# Tuning an antibody against a bacterial acylphosphatase

Our target was an acylphosphatase from Bacillota: MRKRILFYGRVQGVGFRYSSYTEANLIGLTGWVRNLSDGTVEMEVQGTKEKIQQLIENISSQRFISIEYKEEEQIEEIEEEGFEIR

We started from this antibody Fv: VH: QVQLQESGAEVMKPGASVKISCKATGYTFTDYYMEWMKQRPGGGLEYIGEINPKNGNTYYNEKFKGKATFTADTSSNTAYMQLSSLTSEDSAVYYCARSENVNFYWGQGTTLTVSS VL: DIELTQSPATLSVTPGDSVSLSCRASQSIVDDLHWYQQKSHEPPRLLIKYASELLSGIPSRFSGSGSGTDFTLSINSVETEDFGMYFCGQSWVGPWTFGGGTKLEIK

The site was mostly loop, comprising R10, Q12 to G15, R63, F64 and S66. R17 and Y18 lay in helix, and N35, G39 and I85 in strands. I will prefix the antibody's heavy-chain residues with H: and its light-chain residues with L:, numbering each chain sequentially. Unprefixed residues are the target's.

Every structure and effect here was computed by a model, and none was measured. Each mutant was built from, and compared with, the best design up to that point, which I will call the working design.

## 1. L:Y50R and L:S91L

We began with two light-chain substitutions. L:Y50, in CDR-L2, only brushed Q12, G13, R17 and N35, while L:S91, in CDR-L3, rested against G13.

L:Y50R with L:S91L left the predicted hold on the target far looser, and the model could not place the antibody reliably. Arginine may have been repelled by R17, or leucine may have crowded G13. We kept the starting design.

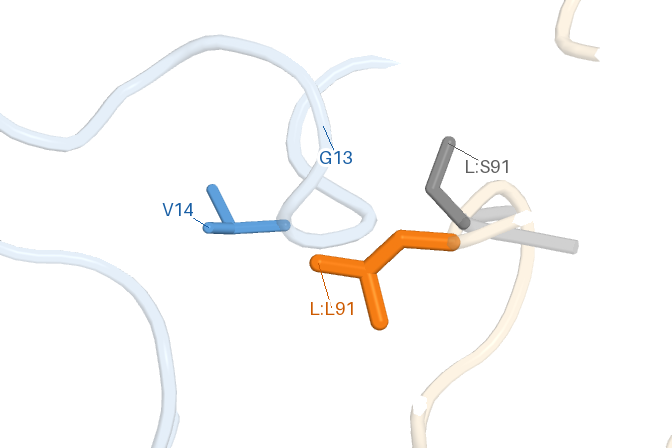
L:S91L beside G13 and V14, with the old side chain gray, the new one orange and target residues blue. Each close-up shows one of several predicted models, with close polar atoms joined by dashes; only those that persist from model to model count as bonds in the text.

## 2. L:D32S

L:D32, in CDR-L1, formed a salt bridge with R17, and this mutant put a neutral serine there.

Under L:D32S, predicted binding was far worse. No dependable pose emerged, and the substitution was dropped. R17 apparently needed this acidic partner even with L:D31 still present.

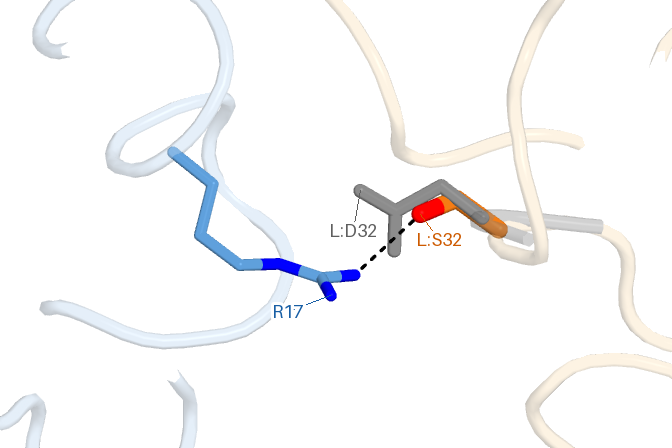
L:D32S with the target's R17.

## 3. L:Y50H and L:W96F

Here two rings got smaller. L:Y50 was at the fringe of the contact, whereas L:W96, in CDR-L3, hydrogen-bonded to the G13 backbone and leaned on F64.

The predicted outcome was a steep decline, with no trustworthy complex. Phenylalanine lacks tryptophan's hydrogen-bonding NH, which offers one explanation, although the histidine may share the blame. Neither was kept.

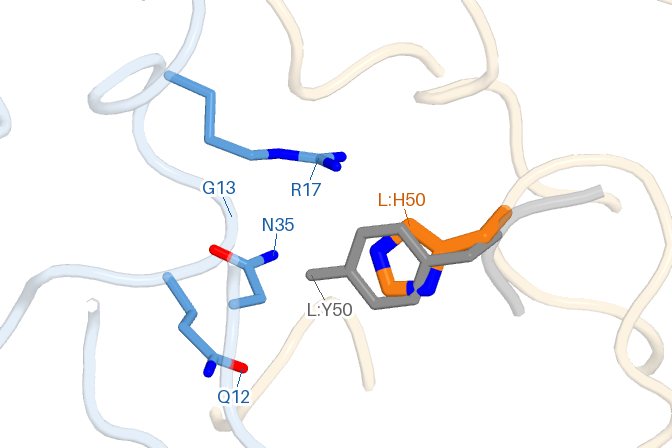
L:Y50H with Q12, G13, R17 and N35.

## 4. H:Y33E

On the heavy chain, H:Y33 of CDR-H1 lay against R10. Glutamate replaced that ring with a negative charge.

H:Y33E left the predicted hold about as it was. The glutamate still packed against R10 and added a salt bridge, and L:Y50 gained a hydrogen bond to N35. However, H:N101 lost its bond to the G13 backbone, and L:W96 came off F64. Gains and losses may have cancelled, and the tyrosine stayed.

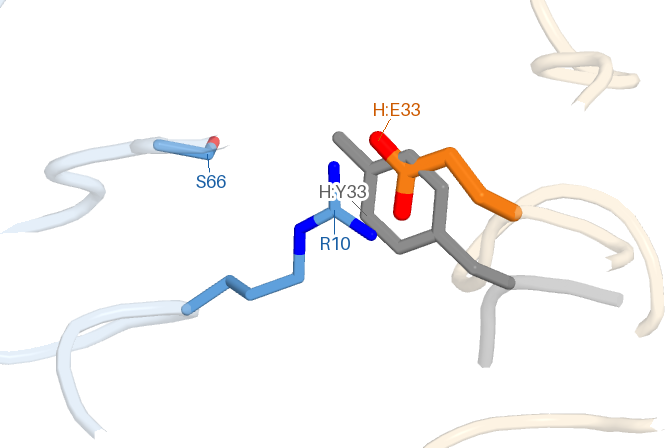
H:Y33E with R10 and S66.

## 5. L:D32Y

We returned to L:D32, the salt-bridge partner of R17, this time with tyrosine.

Under L:D32Y, computed binding was far worse, and the pose became uncertain. An aromatic ring can stack on arginine, but here it seemed no replacement for the charge. We retained the aspartate.

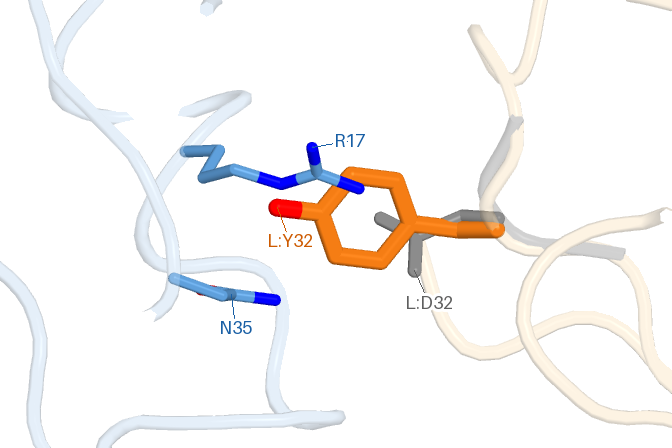
L:D32Y laid onto the earlier design's pose, with R17 and N35.

## 6. H:E50Y

H:E50, in CDR-H2, made a salt bridge with R10 and touched F64. This mutant changed it to tyrosine.

The predicted outcome was a large improvement, and H:E50Y entered the working design. The tyrosine packed against R10 and hydrogen-bonded to the R63 backbone. Elsewhere, hydrogen bonds appeared from H:Y33 to S66 and from L:Y50 to N35.

Why could this salt bridge be spared? R10 still had H:E35, so a second acid was perhaps worth less than a ring that filled the space and reached the neighboring loop.

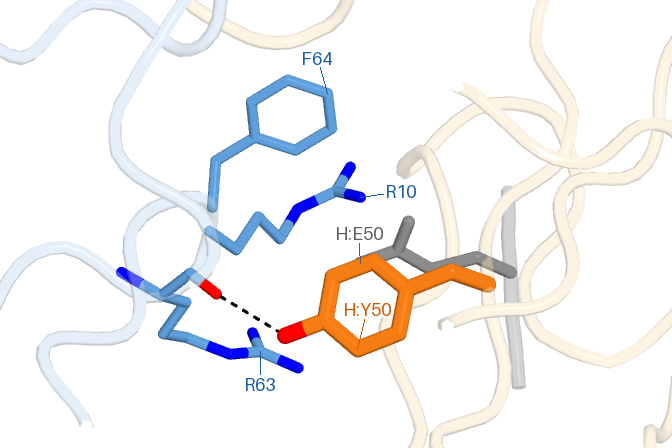
H:E50Y with R10, R63 and F64.

## 7. H:Y59E and H:N101H

H:Y59, in CDR-H2, was now lying against R63 and F64. H:N101, in CDR-H3, packed on Q12 and hydrogen-bonded to both Q12 and the G13 backbone.

H:Y59E with H:N101H left the modelled hold far looser, so both were discarded. Yet the glutamate kept its packing and formed a salt bridge with R63. H:E62 and the H:Y60 backbone also engaged R63, and H:Y33 bonded to E68.

Against that, the histidine touched Q12 and G39 without the old hydrogen bonds, and L:W96 lost F64. Those losses may have dominated, though we could not assign them to one substitution.

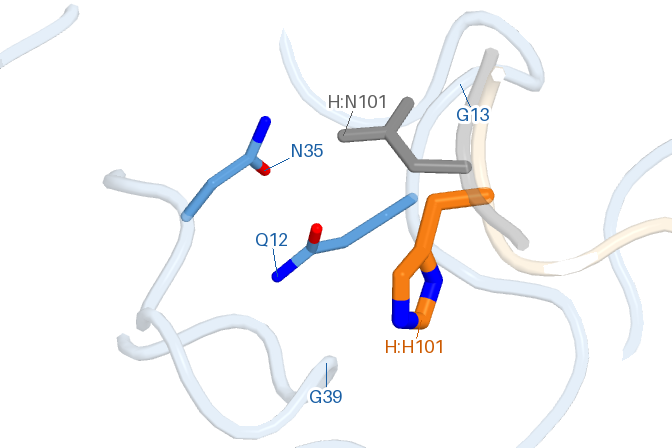
H:N101H with Q12, G13, N35 and G39.

## 8. L:V93I

L:V93, in CDR-L3, sat against Y18. Isoleucine lengthened it by one carbon.

Under L:V93I, predicted binding was essentially unaffected. Isoleucine met the same ring, so its extra carbon probably found little more to cover. The working design kept valine.

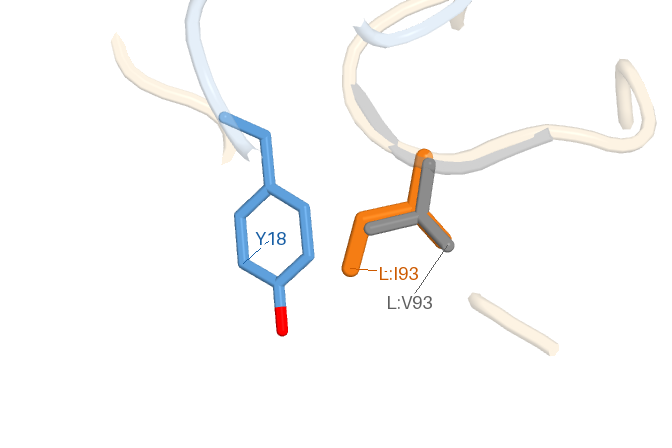
L:V93I with Y18.

## 9. L:Y50N and L:S91D

By now L:Y50 hydrogen-bonded to N35. L:S91 rested on G13, and its backbone bonded to that of G15. They became asparagine and aspartate.

The computed outcome was a sharp decline, without a credible pose, and we kept neither. Asparagine may have fallen short of N35, and burying a charge against the glycine loop could also have been costly.

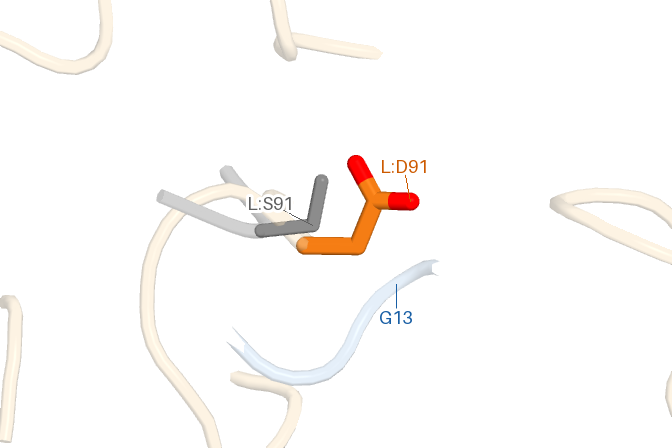
L:S91D with G13.

## 10. H:E35L

H:E35, in CDR-H1, supplied the remaining salt bridge to R10. This mutant exchanged it for leucine.

H:E35L left the predicted hold far looser. The model found no convincing complex, and glutamate stayed. Together with mutant 6, this suggested that R10 could give up H:E50 but still needed an acid to balance its charge.

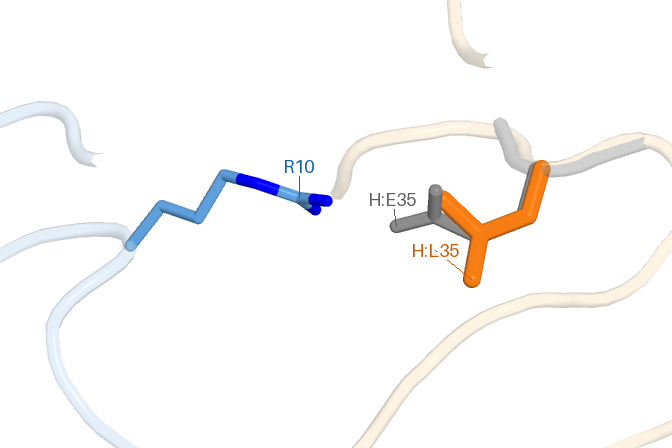
H:E35L laid onto the earlier design's pose, with R10.

## 11. H:N101S and L:S91K

Both positions faced the same loop: H:N101 bonded to Q12 and G13, while L:S91 contacted G13 and G15.

Under H:N101S with L:S91K, predicted binding was far worse, with no settled pose, and the pair was rejected. Serine may have been too short, or lysine too long. Every larger residue tried at L:91 had accompanied a steep drop, hinting at a cramped spot, but none had been tested alone.

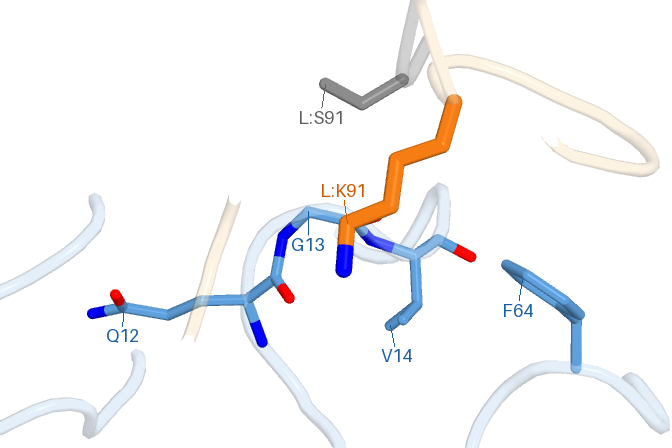
L:S91K laid onto the earlier design's pose, with Q12, G13, V14 and F64.

## 12. H:S99F

H:S99, in CDR-H3, hardly reached R10. This mutant gave it the much larger ring of phenylalanine.

The predicted outcome was an improvement, and H:S99F was carried forward. The ring settled against G13 and V14, although H:Y50 stopped packing on R10 and H:N101 lost its Q12 packing and its bond to G13. Filling a gap with nonpolar surface probably outweighed those losses.

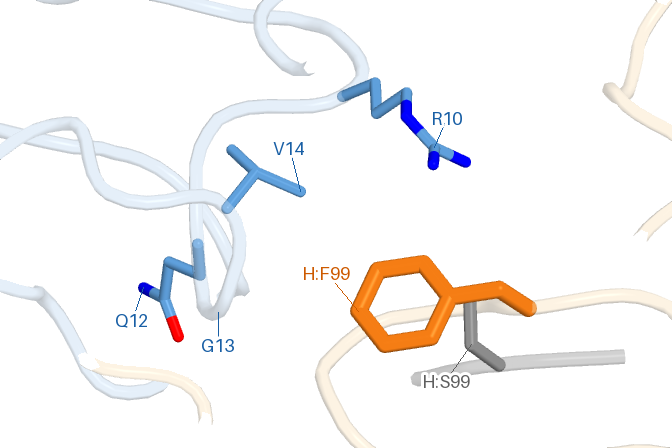
H:S99F with R10, Q12, G13 and V14.

## 13. L:D32E and L:V93I

Next came two one-carbon extensions, at L:D32, which paired with R17, and L:V93, which touched Y18.

L:D32E with L:V93I left the predicted hold tighter, and both joined the working design. Glutamate preserved the salt bridge and also packed against R17, while isoleucine stayed on Y18. Because L:V93I alone had made little difference in an earlier design, the longer acid was the likelier source of the gain.

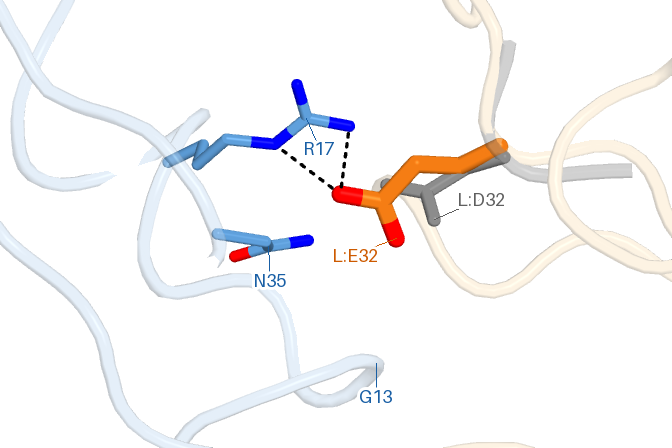
L:D32E with G13, R17 and N35.

## 14. H:Y33S and L:Y50N

This mutant shortened two tyrosines: H:Y33, which lay against R10, and L:Y50, which bonded to N35.

Under H:Y33S with L:Y50N, modelled binding was worse. Neither new side chain kept a lasting contact, presumably for lack of reach, though their separate costs were unknown. Both tyrosines remained.

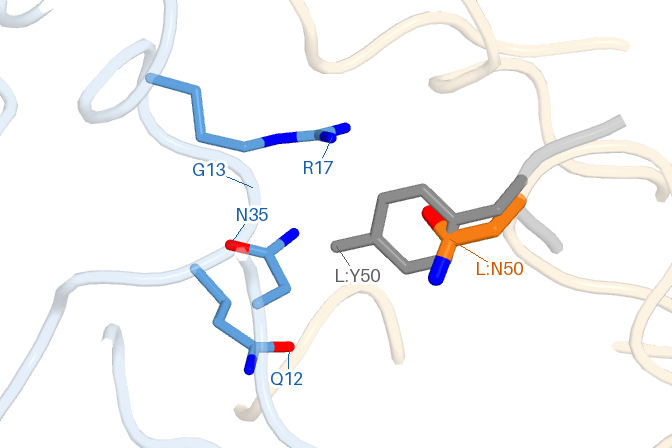
L:Y50N with Q12, G13, R17 and N35.

## 15. L:E32D and L:I93M

L:E32, which both packed and paired with R17, went back to aspartate. L:I93, against Y18, became methionine.

The predicted outcome was a decline, and neither was adopted. Aspartate held the salt bridge but lost the packing, while methionine still touched Y18. That fitted a preference for glutamate, although methionine's flexibility might also have contributed.

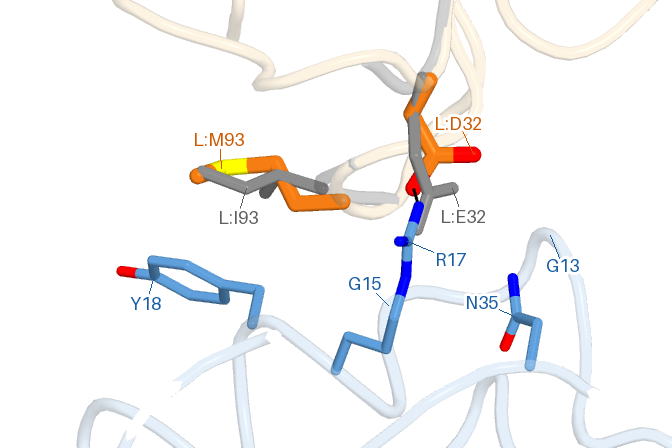
L:E32D and L:I93M with G13, G15, R17, Y18 and N35.

## 16. H:T58D

H:T58, in CDR-H2, hydrogen-bonded to R63 through its own backbone. This mutant placed an aspartate there.

H:T58D left the predicted hold much as it was. The backbone bond persisted and no salt bridge formed, so the side chain probably mattered little. Threonine stayed.

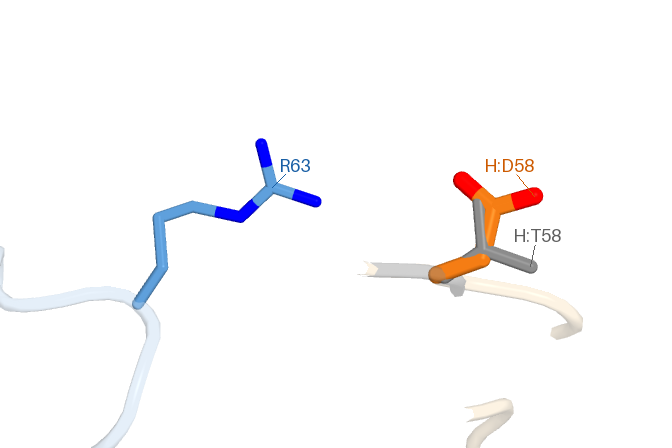
H:T58D with R63.

## What the predictions favored

The best design was mutant 13, carrying H:E50Y, H:S99F, L:D32E and L:V93I: VH: QVQLQESGAEVMKPGASVKISCKATGYTFTDYYMEWMKQRPGGGLEYIGYINPKNGNTYYNEKFKGKATFTADTSSNTAYMQLSSLTSEDSAVYYCARFENVNFYWGQGTTLTVSS VL: DIELTQSPATLSVTPGDSVSLSCRASQSIVDELHWYQQKSHEPPRLLIKYASELLSGIPSRFSGSGSGTDFTLSINSVETEDFGMYFCGQSWIGPWTFGGGTKLEIK

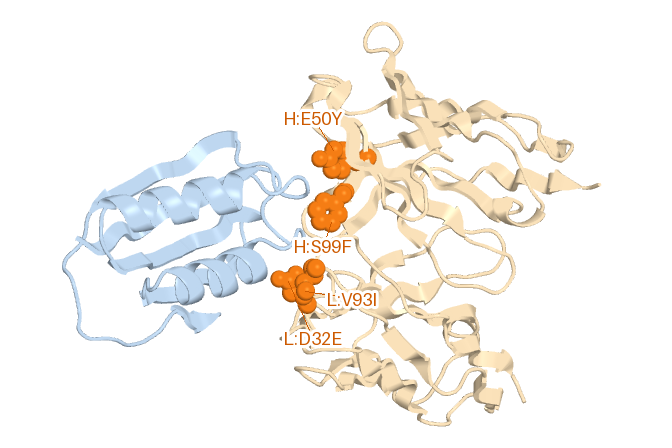
The whole final complex, with the target pale blue, the binder pale orange and side chains that differ from the start as orange spheres.

Its interface was modelled with confidence, and its predicted binding was far better than the start's.

So what did this target want? The predictions favored acids facing R10 and R17: H:E35 for the first, and L:D31 and L:32 for the second, with glutamate apparently best at L:32.

Around those charges, they favored aromatic rings. H:F99 covered G13 and V14, H:Y50 bonded to the R63 backbone, and H:Y50, H:Y47, H:Y59 and L:W96 gathered around F64. L:W96 also bonded to G13, L:Y50 reached N35, and L:W92, never varied, spanned R17, Y18 and I85. There was some latitude, with tyrosine or glutamate at H:33, threonine or aspartate at H:58, and valine or isoleucine at L:93.

The predictions argued most clearly against removing the charge at H:35 or L:32. From paired substitutions only, they also cautioned against enlarging L:S91, shrinking L:W96, or replacing L:Y50, H:Y59 or H:N101. Extra salt bridges brought no predicted gain in the mutants that made them. The gains came with larger side chains that fitted against the target while the key acids stayed in place.